Our target is a DUF503 domain-containing protein from Bacillota, and the binder is an antibody Fv, one heavy and one light variable domain. The site lies mainly on two helical stretches of the target, roughly D20 to L36 and Q72 to Y80, with loop residues E13, D14, Y81 and P82 at the edge. It mixes basic residues (R23, R26, R76), acidic ones (D20, D30, E75) and aromatic ones (Y31, W73, Y80). Nothing here was measured in a laboratory: the structures and the binding effects are all computational predictions.

Target sequence: MFIYLLEVELLLEDCYSLKDKRRIIRSILDYARNQLKISSCEISNHDTYNLTRLGFVTISNQRNLAKDMLEQWLERIISYYPVQLQHYIIEER

Starting antibody, heavy then light: VH: QVQLVQSGAEVKKPGASVKLSCKASGYDFSDDYINWVRQAPGQGLEWIGRILPGIGYASYAQKFQGRATLTADESTSTAYMELSSLRSEDTAVYFCARSPIFPFLPDSGYWGQGTLVTVSS VL: DIQMTQSPSSLSASVGDRVTITCRASQSVSSYLNWYQQKPGKAPKLLIYAASSLESGVPSRFSGSGSGTDFTLTISSLQPEDFATYYCQQSSSKPTTFGQGTKVEIK

The two are predicted to dock like this:
């Protein structure tokens, strides 16, 4: 059994309001929950207009599947959403 | 119902610029991406870039960086794509397509009818 | 950029045939893979998103499968309106990229 954690810090490009930030973050978190079936949350920076830190956790009986899913999810986040990656960690637990 | 209606065909000479429009209706224009995709005669589909009208954020395929400019006018619900320094290989049908930023909607399910741009000397 | 390679480039088939089209990515795209149908002079029409999810209003004879690098579009019983060109598209990485297309023609 393999458990992987992704923590990512994102700068939201050209974001001028908490409303716009919340929409983008809700989209990211809900996609993870509903399409990828993984646990997700905003970890910190809830009240900052253009910065967020997000967490994602998944489990698999195949190490490479869990890791690869989170790596591909990170690539999709930074490719699809109006965000700039500041920092990330992918860890096996 | 979602509709994307594009401007009419254009004929241009090499070196000129073209500005195409895509008028959206049936949804909140500010909330979702408008993508631009082109198709040269007899060829496949090529993504140019996309814009999120609500925040004005545009991103581009590297091939088009510096030549393509995406803008949006929220008051008219219209997205624009300008392509400069046209060459004969830019002859194509140019499509706009909506893709949701909000979850639970499919990618690029709504497309405009396409605009033919012909570049010839 | 992620290259998407479709097979075959074209095929001839009869009404009622089972048709299978494959799409291979140059690197993993997870399940971020769409299928489109395009008829001459028309915009592409989305059939399948997220590798296997059927778009609303699309007939159940269309199905998608696969993940990672290898994907399949299947038409279980070809109908006259299904003669068209089909494209896969990855949406994992920017720029989003399309396969070169598969033309399905009447035999």
């Amino acid at each position: 059994m393999f458990i992987y954690l992704l923590e990512v810090e994102l700068l939201l490009e050209d974001c001028y309001s908490l409303k716009d930030k919340r929409r983008i973050i809700r989209s990211i978190l809900d996609y993870a929950r509903n399409q990828l079936k993984i646990s997700s949350c905003e970890i910190s920076n809830h009240d900052t207009y253009n910065l967020t830190r997000l967490g994602f956790v998944t489990i698999s009986n195949q190490r490479n599947l869990a890791k690869d899913m989170l790596e591909q999810w990170l690539e999709r986040i930074i490719s699809y959403y109006p965000v700039q990656l500041q920092h990330y960690i992918i860890e096996e637990r | 119902q979602v509709q994307l209606v594009q401007s009419g065909a254009e004929v241009k000479k090499p070196g000129a610029s073209v500005k195409l429009s895509c008028k959206a209706s049936g949804y909140d224009f500010s909330d979702d991406y408008i993508n631009w995709v082109r198709q040269a005669p007899g060829q496949g589909l090529e993504w140019i870039g996309r814009i999120l009208p609500g925040i004005g954020y545009a991103s581009y395929a590297q091939k088009f960086q510096g030549r393509a400019t995406l803008t949006a006018d929220e008051s008219t619900s219209t997205a624009y794509m300008e392509l400069s320094s046209l060459r004969s290989e830019d002859t194509a049908v140019y499509f706009c397509a909506r893709s949701p930023i909000f979850p639970f909607l499919p990618d690029s399910g709504y497309w405009g009818q396409g605009t033919l741009v012909t570049v010839s000397s | 950029d992620i290259q998407m390679t479709q097979s075959p480039s074209s095929l001839s088939a009869s009404v009622g045939d089972r048709v299978t089209i494959t799409c291979r990515a140059s690197q993993s795209v997870s399940s971020y893979l769409n299928w489109y149908q395009q008829k001459p002079g028309k915009a592409p029409k989305l059939l399948i998103y997220a590798a296997s999810s059927l778009e609303s209003g699309v007939p159940s004879r269309f199905s998608g499968s696969g993940s990672g690098t290898d994907f399949t579009l299947t038409i279980s019983s070809l109908q006259p309106e299904d003669f068209a060109t089909y494209y896969c598209q990855q949406s994992s990485s920017k720029p989003t990229t399309f396969g070169q297309g598969t033309k399905v023609e009447i035999k």

Residues are numbered sequentially along each chain, not by an antibody scheme. At the start, the heavy chain covers the Y80 to P82 end and reaches toward R23, S27 and D30, while the light chain sits over Q72, E75 and R76. Each mutant is compared with the running best, which at first is this starting antibody.

## Heavy I55R

We begin in CDR-H2, with the replacement I55R. This mutant ranks worse than the starting antibody, which remains the running best. Heavy I55 packs against target D20 and P82. With arginine there, the model settles on no reliable placement, so we cannot read new contacts. A likely reason is that a long, charged side chain gives up the greasy contact isoleucine makes with P82, even with acidic residues nearby.

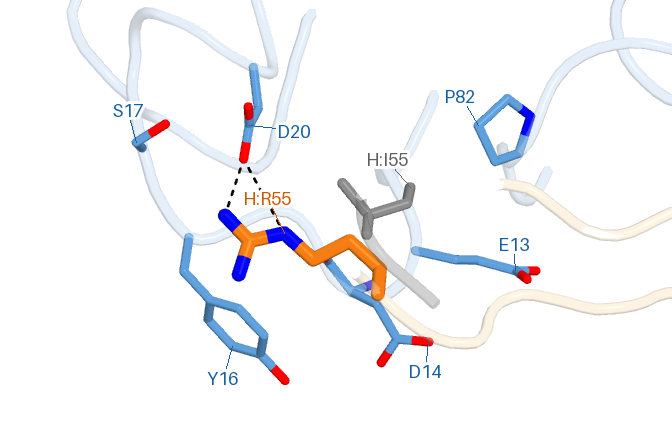
Heavy I55R, with the old side chain in gray, the new one in orange, and target residues including D20 and P82 in blue. Here and below, any dashes link polar atoms that lie close in one sampled model; some don't hold up in repeat predictions, and the text doesn't count them.

## Heavy Y33F + heavy I101P

Next come two heavy-chain replacements together, Y33F in CDR-H1 and I101P in CDR-H3. Predicted affinity decreases sharply, and the starting antibody stays in place. Heavy Y33 packs on target Y80, and its side chain hydrogen-bonds to the Y80 backbone. Heavy I101 packs on Y81 and P82, and its own backbone hydrogen-bonds to S27. Neither new residue gets a dependable position in the model. Phenylalanine lacks tyrosine's hydroxyl, so losing that hydrogen bond may contribute, but the pair cannot tell us how the damage divides.

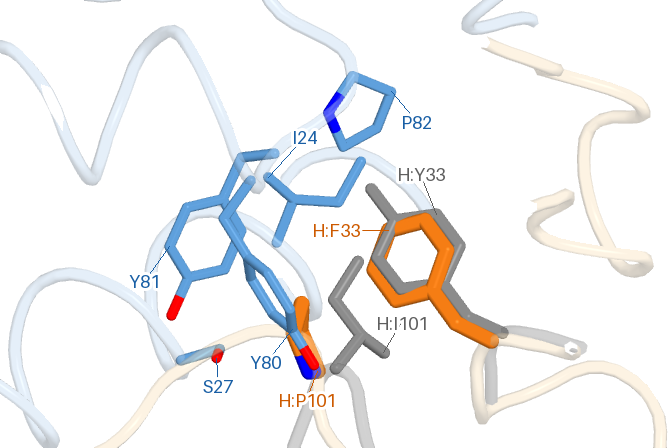
Heavy Y33F and I101P laid onto the earlier design's pose, near target S27, Y80, Y81 and P82.

## Heavy D31N + light S91P

Now one replacement per chain: D31N in CDR-H1 and S91P in CDR-L3. The calculation strongly disfavors the combination, and it is set aside. Heavy D31 forms a salt bridge with target R23. Light S91 hydrogen-bonds to target R76 through both its backbone and its side chain. The modelled position of the mutant is too uncertain to show what replaces these contacts. Asparagine carries no charge to pair with R23 and proline has no hydroxyl to offer R76, so both losses are plausible causes, and neither is isolated.

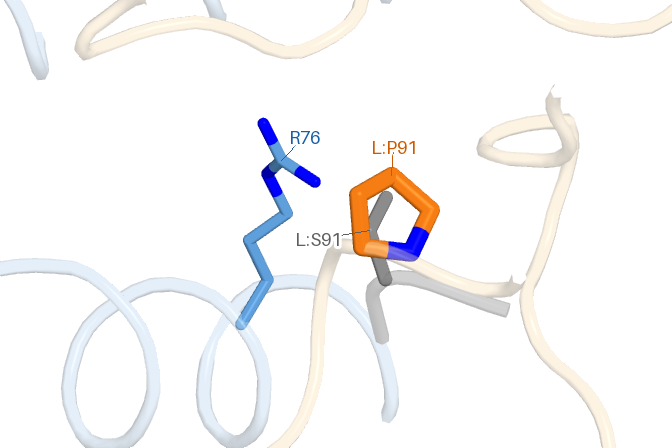
Light S91P laid onto the earlier design's pose, beside target R76.

## Heavy S108F

This is a single replacement late in CDR-H3, S108F. The mutant ranks better, so F108 is carried forward in the new running best. The contacts do not explain why. Neither the serine nor the phenylalanine holds any steady contact with the target. An indirect effect within the antibody is possible, but nothing we see demonstrates it.

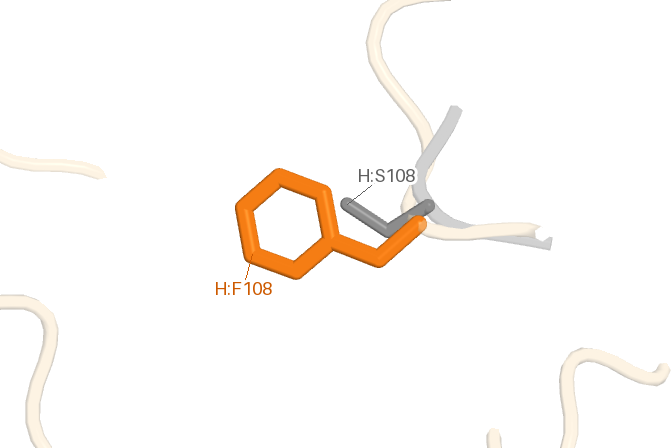
Heavy S108F, where no target residue is close enough to be drawn.

## Heavy D31Y

We return to heavy position 31, this time alone, with D31Y. Computed binding stays about the same, and the running best keeps its aspartate. In that design, heavy D31 contacts target R23 by a salt bridge, a backbone hydrogen bond and packing. The new tyrosine packs instead on target D30 and Y31, and the whole antibody is posed differently. Perhaps new aromatic packing offsets the lost charge pair. Either way, losing the aspartate is not necessarily costly here, though the shifted pose makes this a loose comparison with D31N.

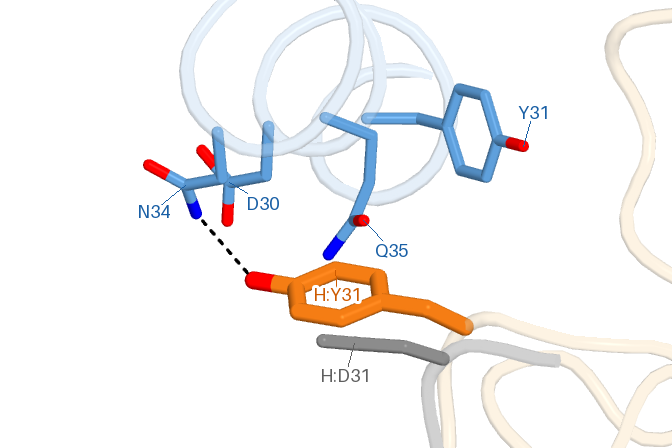
Heavy D31Y, with the old binder laid onto the new pose, near target D30, Y31, N34 and Q35.

## Heavy S99L

At the start of CDR-H3, we try S99L. Predicted affinity is much lower, and the running best does not change. Heavy S99 hydrogen-bonds to target Y80. Leucine's side chain cannot form a hydrogen bond and is bulkier, which may be enough to upset this spot. The model gives no trustworthy placement for the mutant, so that remains an inference.

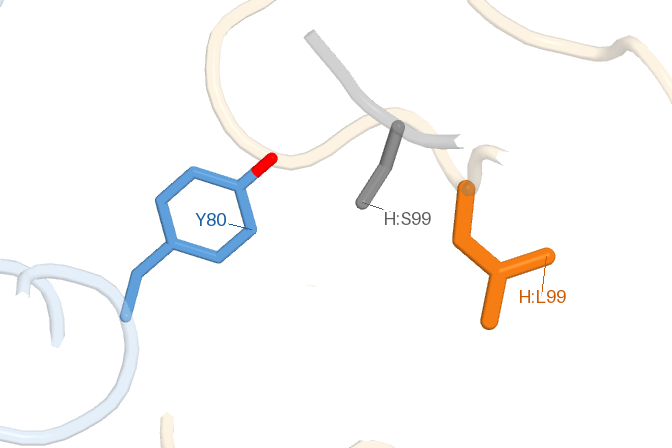
Heavy S99L laid onto the earlier design's pose, facing target Y80.

## Heavy A58T + light K94R

Here heavy A58T in CDR-H2 is paired with light K94R in CDR-L3. The calculation favors this mutant, and both replacements join F108 in the running best. Heavy position 58 has no steady target contact before or after. Light K94 hydrogen-bonds through its backbone to target S79, while R94 packs on S79. Elsewhere, light S91 loses its side-chain hydrogen bond to R76. Arginine's larger head group may suit packing at S79, but the two replacements were not tested apart, so the credit stays shared.

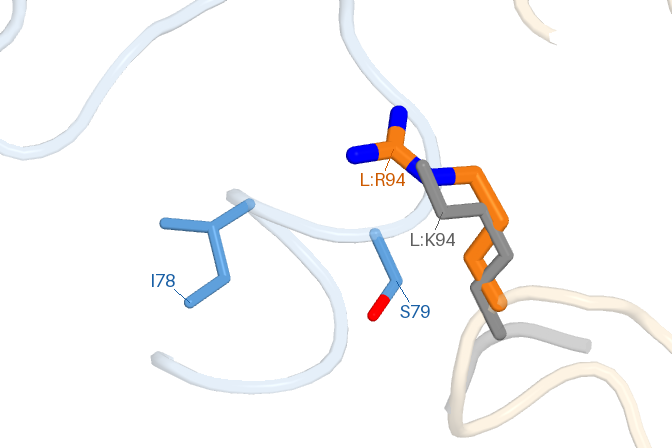
Light K94R beside target I78 and S79.

## Heavy R50S + light Y32Q

Two large side chains are now cut back: R50S in CDR-H2 and Y32Q in CDR-L1. Computed binding goes down by a wide margin, and the running best stands. Heavy R50 packs on target Y80, and light Y32 packs on target Y31 and R76. Serine is far shorter than arginine, and glutamine has no aromatic ring, so packing is probably lost at both places. With no dependable pose and no single-replacement test, we cannot say which matters more.

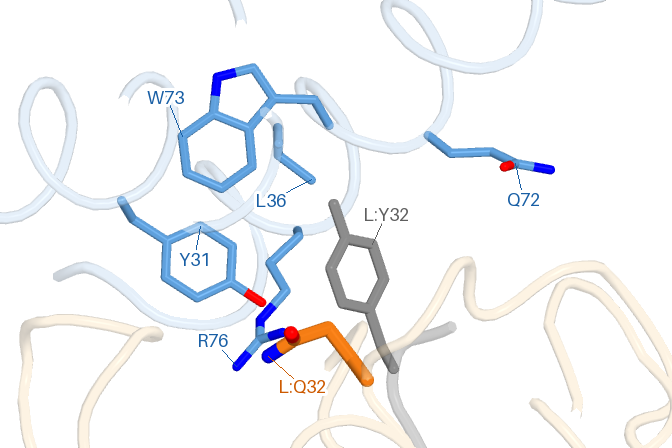
Light Y32Q laid onto the earlier design's pose, near target Y31, L36, Q72, W73 and R76.

## Heavy F102L

We move to the middle of CDR-H3 with F102L. The mutant ranks worse and is not kept. Heavy F102 packs on target R23, R26, S27 and D30, and its backbone hydrogen-bonds to R23. L102 keeps packing only on R23 and S27, and the backbone bond disappears. Light S91 regains its side-chain bond to R76, but heavy I101 stops packing on I24. The simplest inference is that leucine, without a ring, covers less of this surface.

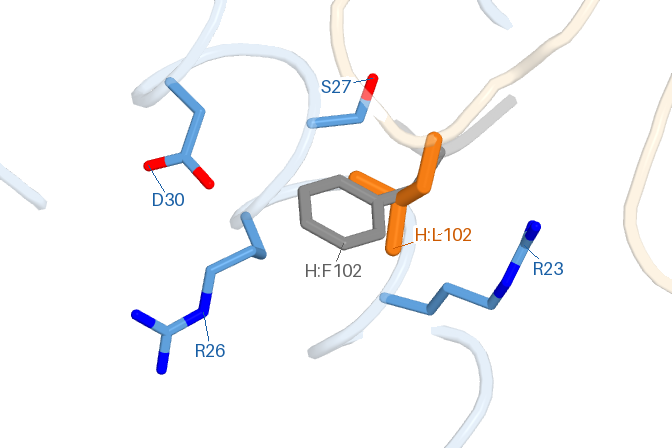
Heavy F102L over target R23, R26, S27 and D30.

## Heavy I55E

Back at heavy position 55, the replacement is now acidic: I55E. Predicted affinity falls steeply, and isoleucine stays. In the running best, I55 packs on target D14, D20 and P82. The glutamate has no reliable modelled placement. As with I55R, a charged group replaces a greasy one. This time it is also negative beside D14 and D20, so repulsion may add to the cost.

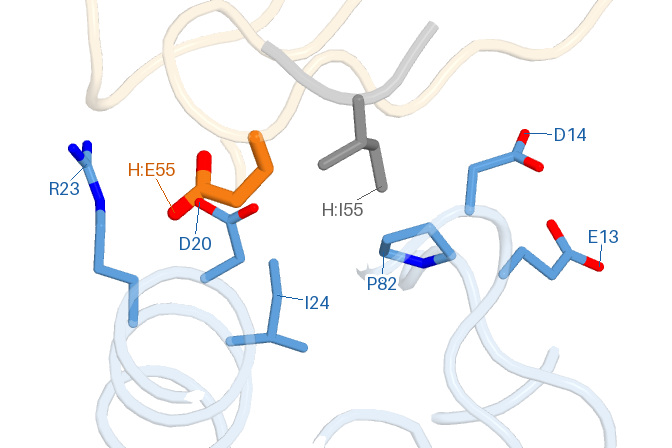
Heavy I55E near target D14, D20 and P82.

## Heavy R50K + heavy Y57K

Two lysines enter CDR-H2 together, R50K and Y57K. This mutant ranks far worse, although it makes several new contacts. K50 hydrogen-bonds to the backbone of target S79 and Y80, where R50 packed on Y80. K57 forms a salt bridge with E13, where Y57 packed on E13 and P82. Light Y32 also gains packing on L36, Q72 and W73. Meanwhile heavy S99 loses its bond to Y80, I101 its packing on I24, and F102 its backbone bond to R23. Perhaps the new polar contacts do not repay the lost packing, but the pair hides each lysine's share.

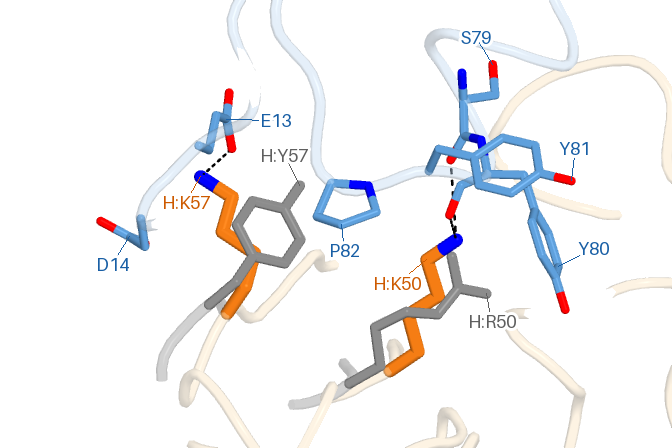
Heavy R50K and Y57K near target E13, S79, Y80 and P82.

## Heavy F102L + heavy P103L

F102L returns, now with P103L beside it. The calculation again disfavors the mutant, and the running best is unchanged. L102 packs only on target R23, and L103 merely grazes S27, where P103 had no steady contact. The light S91 bond to R76 returns. However, heavy D32 loses a salt bridge with R23, I101 its packing on I24, and F104 its packing on target Y31. Since F102L alone also ranks worse, the missing ring remains a reasonable explanation, and a neighboring leucine does not rescue it.

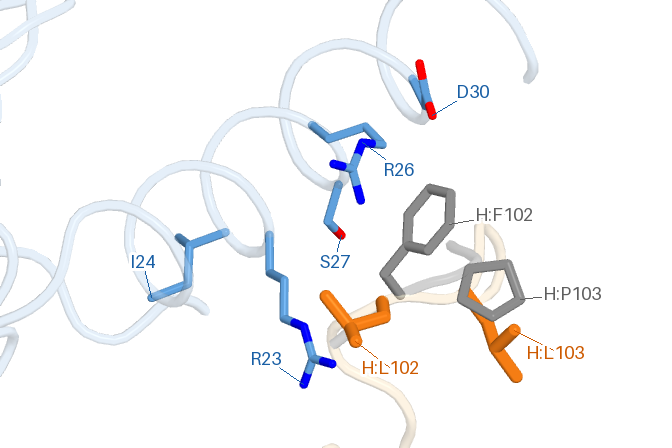
Heavy F102L and P103L near target R23, I24, R26, S27 and D30.

## Heavy Y33K + light S92D

The next pair is heavy Y33K with light S92D. Predicted affinity drops heavily, and neither replacement is kept. Heavy Y33 again provides packing on target Y80 and a side-chain hydrogen bond to its backbone. Light S92 only skims E75, R76 and S79. The mutant's pose is too uncertain to interpret. Lysine has no ring to lay against Y80, and aspartate brings negative charge near E75. Either could hurt, and we cannot separate them.

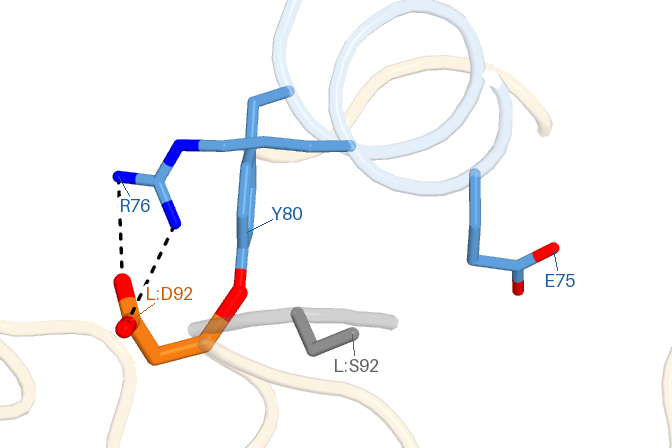
Light S92D near target E75, R76 and Y80.

## Heavy F102M

Another ringless side chain goes into heavy position 102: F102M. It ranks worse, and phenylalanine stays. M102 has only slight contact with target R23 and S27. There are gains nearby, with P103 packing on S27 and D30 and R50 hydrogen-bonding to the Y80 backbone. But S99 loses its bond to Y80, I101 its packing on I24, and F104 its packing on target Y31. As with leucine, a flexible aliphatic chain seems a poor substitute for the ring.

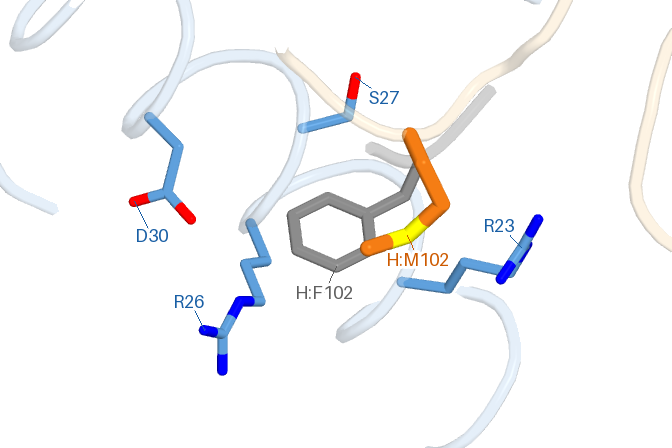
Heavy F102M over target R23, R26, S27 and D30.

## Heavy F102Y

The same position now receives F102Y. Computed binding goes up, and Y102 enters the running best alongside F108, T58 and R94. Every contact of F102 is retained: the packing on target R23, R26, S27 and D30, and the backbone bond to R23. The tyrosine adds a hydrogen bond to D30, and light S91 recovers its side-chain bond to R76. A sensible inference is that the ring preserves the packing while the hydroxyl adds a polar partner.

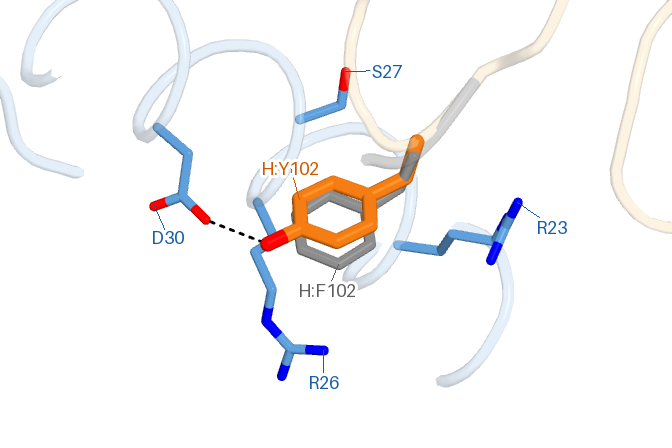
Heavy F102Y with target R23, R26, S27 and D30.

## Light Y32W + light S92H

Finally, two light-chain replacements arrive together, Y32W in CDR-L1 and S92H in CDR-L3. Predicted affinity increases, and both are kept. Y32 packed on target Y31 and R76. W32 packs on those and on L36, Q72 and W73, and hydrogen-bonds to Y31. H92 packs on Q72 and E75, and its side chain hydrogen-bonds to the Q72 backbone. Heavy F104 also gains packing on Q35. There are losses: heavy S99's bond to Y80, I101's packing on Y81, and P106's packing on R76. Larger aromatic side chains plausibly cover more of this helix, but the credit belongs to the pair.

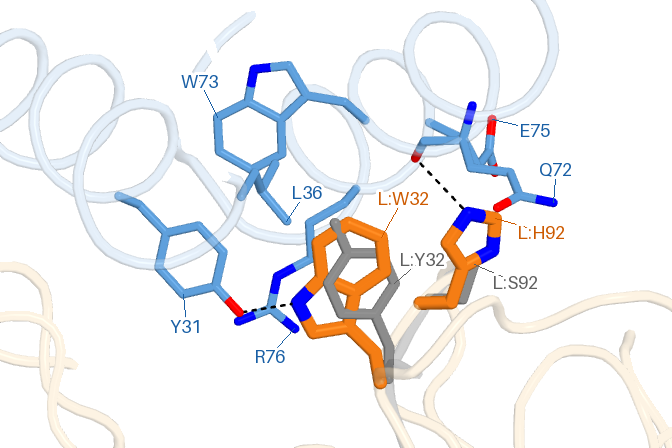
Light Y32W and S92H near target Y31, L36, Q72, W73, E75 and R76.

## The overall best

That last mutant is the overall best, and it ranks far better than the starting antibody by prediction. It carries heavy T58, Y102 and F108, and light W32, H92 and R94.

Best design, heavy then light: VH: QVQLVQSGAEVKKPGASVKLSCKASGYDFSDDYINWVRQAPGQGLEWIGRILPGIGYTSYAQKFQGRATLTADESTSTAYMELSSLRSEDTAVYFCARSPIYPFLPDFGYWGQGTLVTVSS VL: DIQMTQSPSSLSASVGDRVTITCRASQSVSSWLNWYQQKPGKAPKLLIYAASSLESGVPSRFSGSGSGTDFTLTISSLQPEDFATYYCQQSHSRPTTFGQGTKVEIK

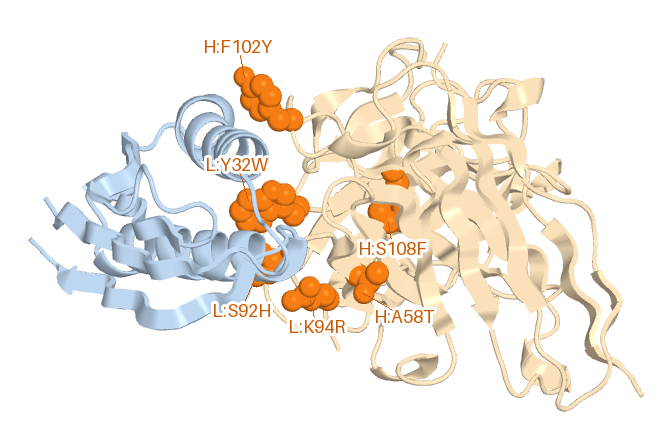
The whole complex, with the target in pale blue, the antibody in pale orange, and the side chains that differ from the start as orange spheres.

## What this target wants from a binder

The clearest lesson is at heavy 102, over target R23, R26, S27 and D30. The predictions favor an aromatic side chain there, tyrosine over phenylalanine, and disfavor leucine and methionine. Heavy 55, near D20 and P82, should stay greasy: both charges tested alone rank worse, the negative one more severely. Heavy 99 favors a small polar serine by Y80 over leucine, even though its hydrogen bond is absent from the best design.

Other positions carry more doubt. Heavy Y33 looks valuable for its ring and hydroxyl at Y80, but both replacements there came with partners. The same caution covers keeping R50 and Y57 in CDR-H2, and serine rather than proline at light 91, by R76. At light 32, a broad aromatic such as tryptophan looks suitable against Y31, L36, Q72 and W73, while glutamine does not. Histidine at light 92 and arginine at light 94 also sit in favored pairs, and aspartate at 92 in a disfavored one.

Heavy 31 appears more tolerant, since tyrosine matches aspartate there, though in a different pose. And heavy F108 reminds us that a replacement can help by prediction without touching the target. Overall, the predictions favor broad aromatic packing with well-placed polar groups, and they warn against charge in greasy spots and against trading rings for aliphatic chains.